A tryptophan in a loop of HypA, a hydrogenase maturation factor from Actinomycetota, was the landmark of the site addressed by this nanobody. No binder described here was ever made or tested, so all structures and binding effects are predictions.

Target sequence: MHELALCRSIARIAEQHRAGRGVERVGVRLGALRQAVPEALERCWSVVTRGTGLAGSALVFEIVPLVVRCTACGSRTRLREVWLRCDACGSVDVDVVAGDEFVLTYLDLADDAGCAVDAGRAARPGGGH

Starting binder: QVQLVESGGGSVQAGGSLRLSCAASGVTSNIYSMGWFRQAPGKQREFVAAINVRTGSTYYADSVKGRFTITRDNAKNTMYLQMDSLKPEDTAVYYCNATSLSVFEPVKKYWGQGTQVTVSS

Computed backbone of the complex, before any changes:
Amino acid sequence: MHELALCRSIARIAEQHRAGRGVERVGVRLGALRQAVPEALERCWSVVTRGTGLAGSALVFEIVPLVVRCTACGSRTRLREVWLRCDACGSVDVDVVAGDEFVLTYLDLADDAGCAVDAGRAARPGGGH
Amino acid sequence: QVQLVESGGGSVQAGGSLRLSCAASGVTSNIYSMGWFRQAPGKQREFVAAINVRTGSTYYADSVKGRFTITRDNAKNTMYLQMDSLKPEDTAVYYCNATSLSVFEPVKKYWGQGTQVTVSS
Repeated sequence: MHELALCRSIARIAEQHRAGRGVERVGVRLGALRQAVPEALERCWSVVTRGTGLAGSALVFEIVPLVVRCTACGSRTRLREVWLRCDACGSVDVDVVAGDEFVLTYLDLADDAGCAVDAGRAARPGGGH
Repeated sequence: QVQLVESGGGSVQAGGSLRLSCAASGVTSNIYSMGWFRQAPGKQREFVAAINVRTGSTYYADSVKGRFTITRDNAKNTMYLQMDSLKPEDTAVYYCNATSLSVFEPVKKYWGQGTQVTVSS
């Protein structure tokens, strides 16, 4: 299940950053290309975090629309389906310019001093180091 | 970690036919589309045809519509390009392409080494 794998990754990163403190909210910027369903993510989050220091925390999502740019004709397309293709010329040789995000953006701590999270690198899926 | 190997290129007279194959190996479960591109000397690589692996939907460049047919053998992770009514302007190196979607990684594109197609007058 895609949502379970995403939640396990988010939880691992949140555990690293909470430094033993309780967590109220975990903010995530998630590109539409990830095809995550918010209700399924929430269910998976409760399962993944049960019995951990993240238990009872909420996931808060920002969904980023999928936009591609065609390398053949230069046109930008906002895609409603995950079929990476230029609507203008039909080419599948496109670059993703938005909607491939997977970033933990913030961590709201319970009853403790705030903890800033560097979300850009920490939450990023392992995509070619 | 996907490897693509093209085969089936060669020389043919104008009006003839060739069939290209592209075999995918490695971690292929995340491949969602495959396609063919071509590059003639001194020109940019151009799109030829693509197939959505999940739905079977196909797309063709205008220059090859009606002459080329892309298909896929589901059992073998192999894509084919049947090229009929070949013209000298179809002469190029043909590259197999695959695009993968992964839960944890950005969209990845994979390219084969290319196979030469030469069409003589």

That tryptophan, target W83, met the binder's CDR1 and CDR2. The framework rested against target residues 91 to 93, while CDR3 stretched from the target's first helix, past R34, to the acidic D93 and D95. Each variant was built on the best design so far, called the reference, and compared with it.

The first mutation was V103M in CDR3, where valine touched target H2 and L6 and made a backbone hydrogen bond to R34. Taken on its own, V103M was predicted to favor binding, and it was kept. Methionine preserved those contacts and added target A5, while binder F104 gained target L6. The flexible, nonpolar side chain may have fitted this helix better than valine did.

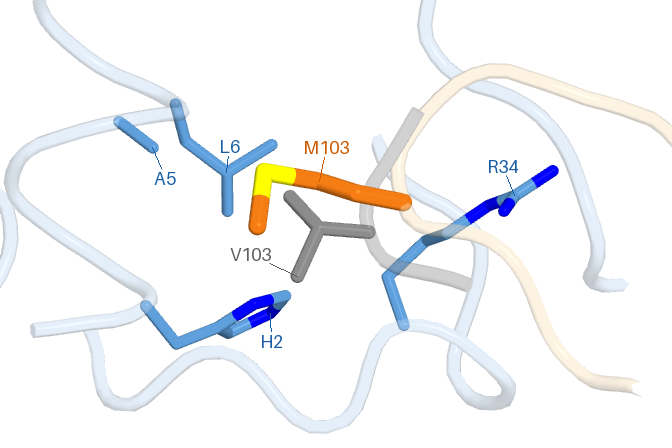
V103M beside target H2, A5, L6 and R34, with the old side chain gray, the new one orange and target residues blue. Only one of the repeated predictions is pictured each time, with dashes for its possible hydrogen bonds; only those that persist from model to model count as bonds in the text.

S57W replaced a CDR2 serine lying against target W83. When binding was computed, the variant bound less strongly than the reference. The new tryptophan only grazed W83, although binder A50 now reached that residue. The large ring probably found no useful way to stack there.

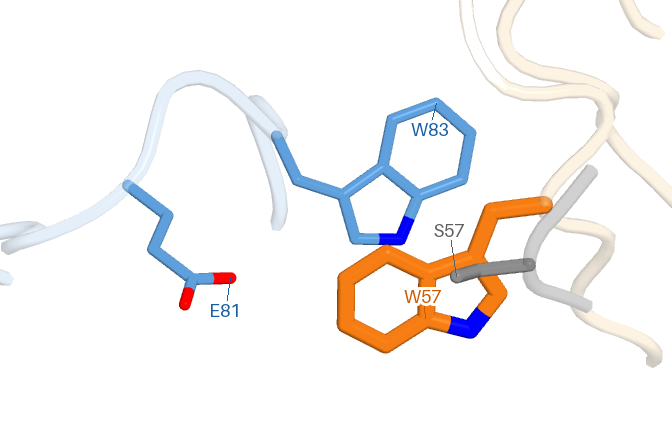
S57W with target E81 and W83.

N52K and M103L came together. In CDR2, N52 had rested on target W83, while M103 had touched target H2, A5, L6 and R34. At a glance, the pair seemed to hurt predicted binding badly. The binder could no longer be placed with confidence, so neither the contacts nor each mutation's share of the damage could be read.

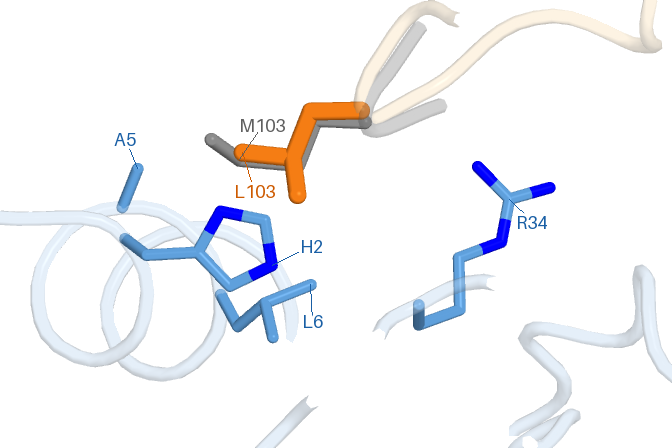
M103L with target H2, A5, L6 and R34.

N52R and T58Q changed two CDR2 residues near target W83, the asparagine lying against it and the threonine just brushing it. With both in place, affinity was expected to hold roughly steady, and the reference stayed. Arginine kept the W83 contact and hydrogen-bonded to the backbone of target V82, but glutamine found no lasting partner and binder Y59 lost target R85. Gains and losses may have cancelled.

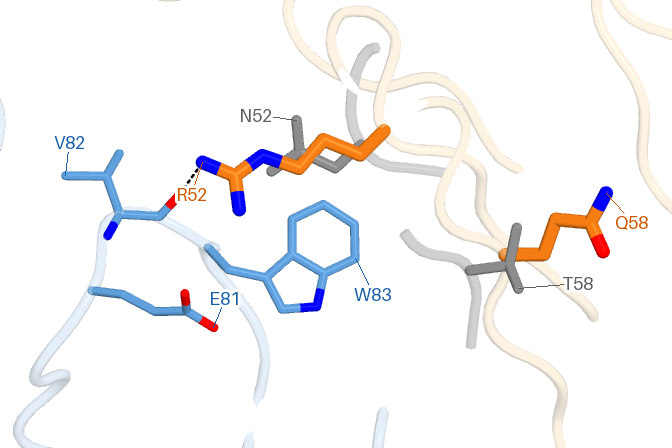
N52R and T58Q with target E81, V82 and W83.

Y59F in CDR2 was paired with F104L in CDR3. The tyrosine had touched target W83, R85 and G90, and the phenylalanine target A5, L6 and F102. According to the prediction, this variant bound better than the reference, and both mutations were carried forward. F59 retained R85 and G90, and L104 retained A5 and L6. Nearby, binder M103 gained target E3, binder V107 traded target L84 for a backbone hydrogen bond to D100, and binder E105 lost its bond to target R34. CDR3 may have settled more comfortably, but neither mutation could be credited alone.

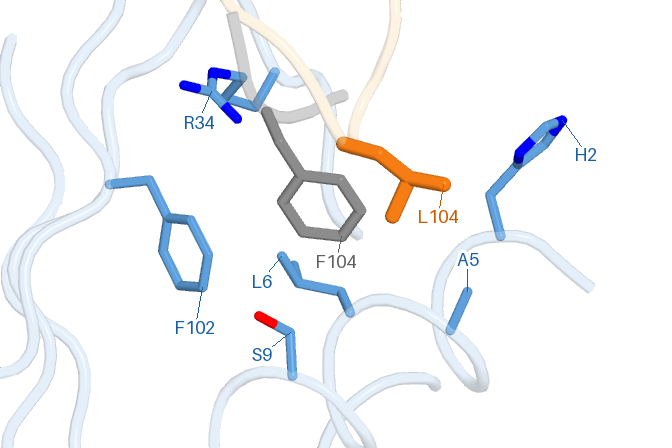
F104L with target H2, A5, L6, S9, R34 and F102.

F59D put a carboxylate where the ring had lain against target R85 and G90. By itself, it appeared to disfavor modelled binding strongly, and no reliable binding geometry emerged. An acid near an arginine can look attractive, but this position probably needed the broad surface that tyrosine and phenylalanine both supplied.

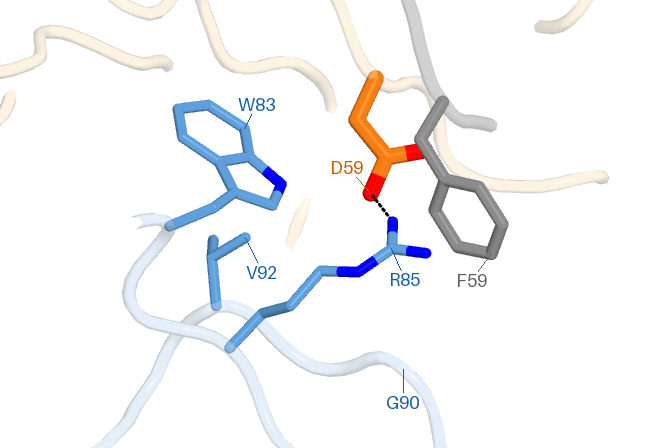
F59D with target W83, R85, G90 and V92.

P106K altered a CDR3 proline that only skimmed target R34 and D100. Assessed for binding, the variant was predicted to hold the target less strongly than the reference. Lysine leaned on D100, and the backbones of binder S102 and E105 bonded to R34, while binder M103 lost target A36. Proline's rigidity may have been worth more than the added contacts.

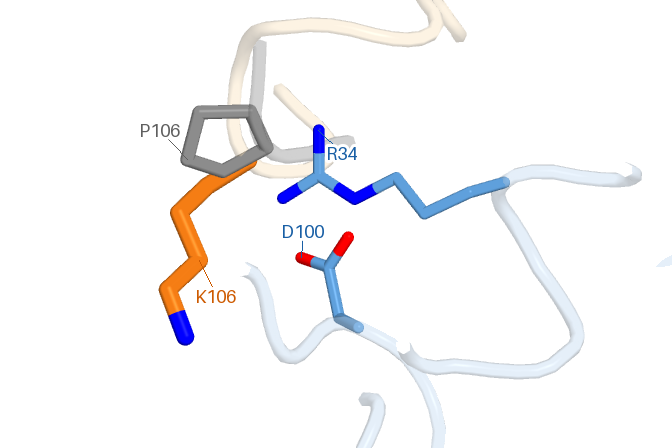
P106K with target R34 and D100.

S33Q lengthened a CDR1 serine that touched target W83. In brief, it seemed to help predicted binding, and the variant became the reference. Glutamine lay against both W83 and L84 and hydrogen-bonded to the L84 backbone. Binder Y32 gave up its own bond there, along with W83, and bonded to the backbone of target V82 instead. The longer amide likely let CDR1 secure more of this loop's main chain.

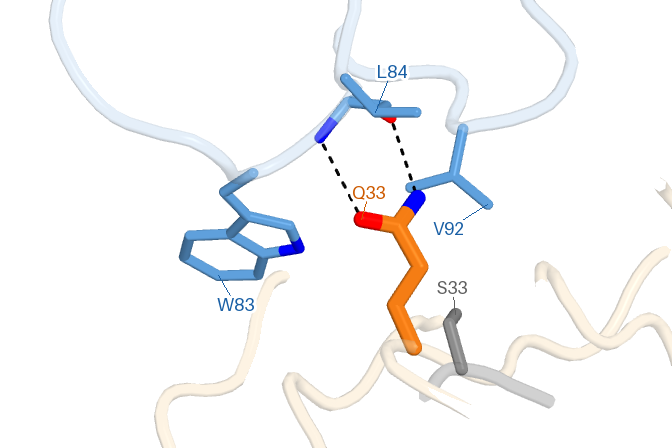
S33Q with target W83, L84 and V92.

S57G was combined with M103N. The serine had rested on target W83, and the methionine by now touched target H2, E3, L6 and A36. With these mutations, the binder's affinity was expected to fall. Glycine scarcely reached W83. Asparagine kept the backbone bond to target R34 and hydrogen-bonded to H2, but lost the other contacts, and binder V107 let go of target D100. A polar amide may have suited this patch poorly, or glycine may have loosened CDR2.

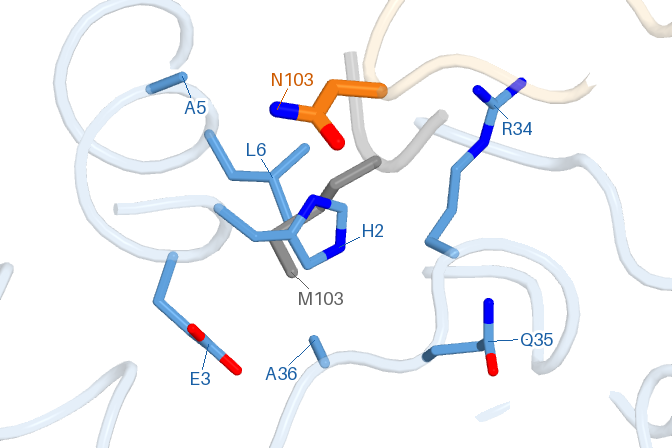
M103N with target H2, E3, L6, R34 and A36.

F59Y and M103L restored a hydroxyl to the ring lying on target R85 and G90, and replaced the methionine spanning target H2, E3, L6 and A36. The prediction had this variant binding worse than the reference. Tyrosine made the same contacts as phenylalanine, whereas leucine kept only H2 and the backbone bond to target R34. Leucine's branched shape was a possible cause, but the hydroxyl could not be excluded.

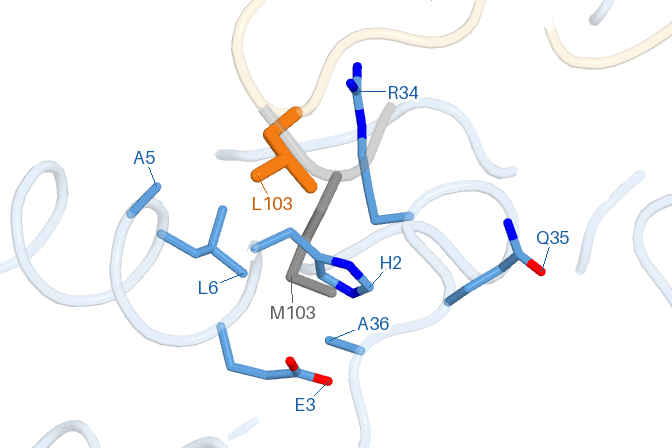
M103L with target H2, E3, L6, R34 and A36.

S102T added a methyl group to a CDR3 serine in faint contact with target R34. Considered alone, it appeared to disfavor computed binding. The backbones of threonine and binder E105 bonded to R34, but binder V107 lost both its contact and its hydrogen bond with target D100, gaining L84 instead. Branching close to the backbone may have shifted the loop unfavorably.

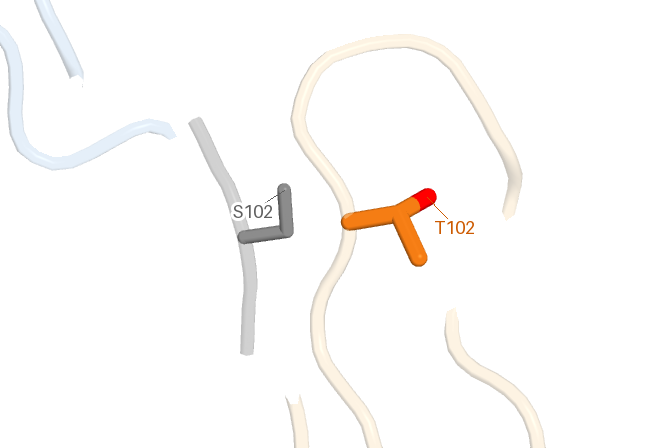
S102T, with no target residue near enough to be drawn.

M103P placed a ring where methionine had reached target H2, E3, L6 and A36. In the model, the variant bound about as strongly as the reference, and methionine stayed. Proline kept only H2 and the backbone bond to target R34, while binder L104 gained target F102. A stiffer backbone may have made up for the lost packing, so reach alone did not explain this position.

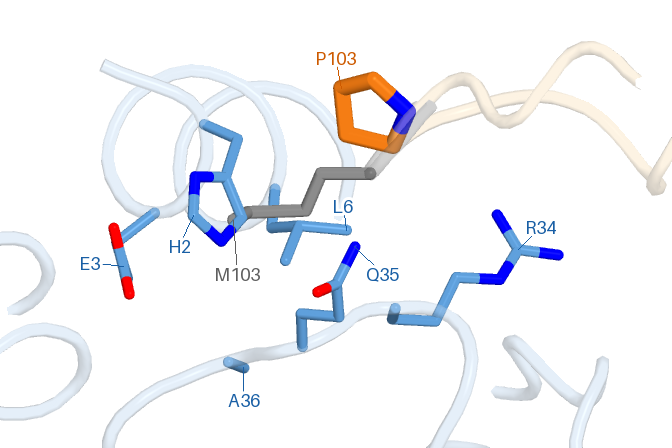
M103P with target H2, E3, L6, R34 and A36.

L101W enlarged a CDR3 leucine that touched target L33. On a quick reading of the prediction, it seemed to help binding, and it was adopted. Tryptophan kept L33 and extended to target V82 and L84, although binder Y32 lost V82 and binder F47 lost target V92. The broad indole probably bridged nonpolar residues that leucine could not span.

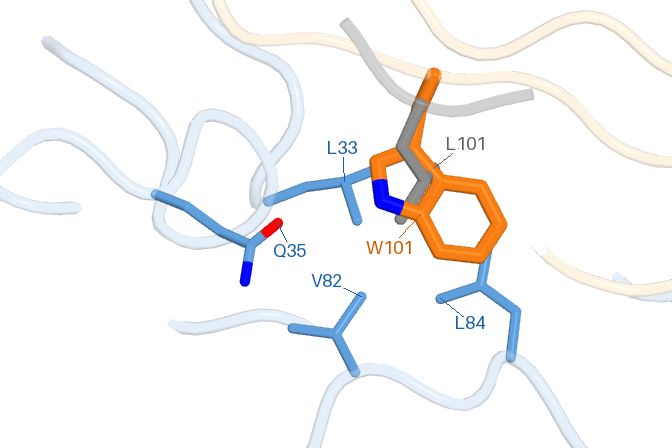
L101W with target L33, Q35, V82 and L84.

S102N returned to the CDR3 serine that brushed target R34. With asparagine there, affinity was predicted to drop. The new residue likewise only brushed R34, and although binder F47 regained target V92, binder V107 again lost its contact and hydrogen bond with target D100. As with threonine, a larger residue may have disturbed the loop farther along.

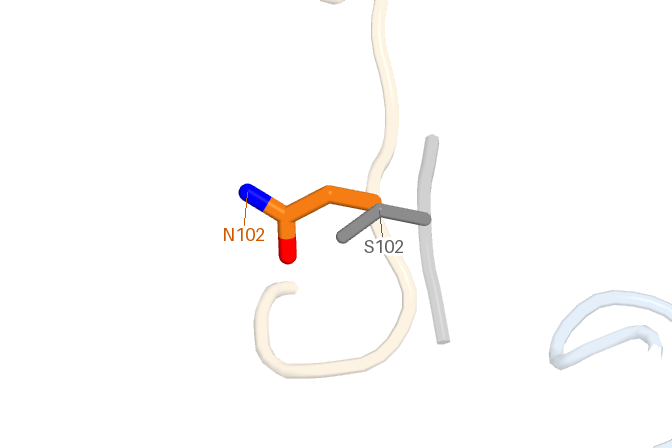
S102N, with no target residue close enough to show.

K109G removed a CDR3 lysine that formed salt bridges with target D93 and D95 and hydrogen-bonded to the backbone of V94. According to the prediction, the variant bound far worse than the reference. Glycine made no lasting contact with the target. The loss of charge pairing was the likely cause, perhaps compounded by a more flexible backbone.

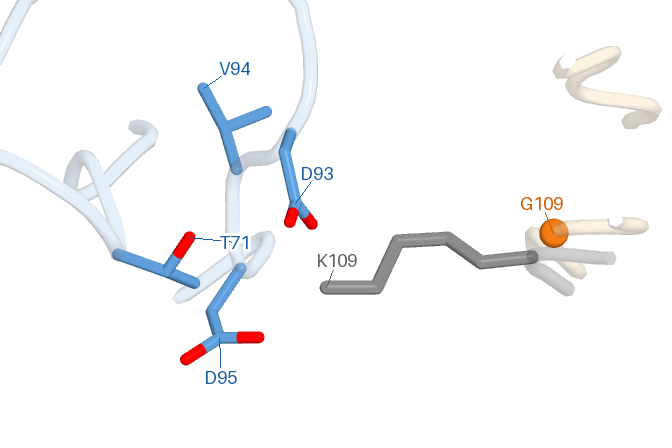
K109G with target T71, D93, V94 and D95.

The best design overall carried S33Q, Y59F, L101W, V103M and F104L. It was predicted to bind far better than the starting nanobody, with a confidently modelled interface.

Final binder: QVQLVESGGGSVQAGGSLRLSCAASGVTSNIYQMGWFRQAPGKQREFVAAINVRTGSTFYADSVKGRFTITRDNAKNTMYLQMDSLKPEDTAVYYCNATSWSMLEPVKKYWGQGTQVTVSS

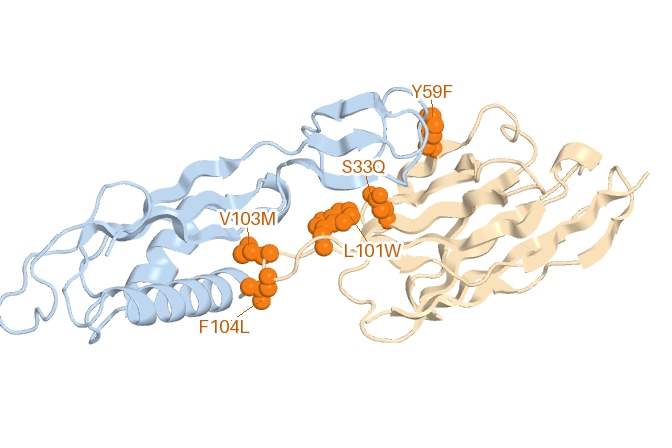
The final complex, with the target pale blue, the binder pale orange and side chains that differ from the start as orange spheres.

Against the target loop around W83, the predictions favored a binder with glutamine at 33 to bond to the backbone, an aromatic ring at 59, and tryptophan at 101 to bridge target L33, V82 and L84. Along the target's first helix they favored nonpolar binder residues, with methionine at 103 (proline did about as well) and leucine at 104. At target D93 and D95 they favored the positive charge of binder K109, with framework F37 and W111 lying against D93 and the backbone of binder V107 bonded to target D100.

The predictions argued most strongly against removing that lysine, placing aspartate at binder position 59, or combining N52K with M103L. They also disfavored tryptophan at 57, larger residues at 102 and lysine in place of proline at 106, which suggested that residues making little contact could still matter to the shape of a loop.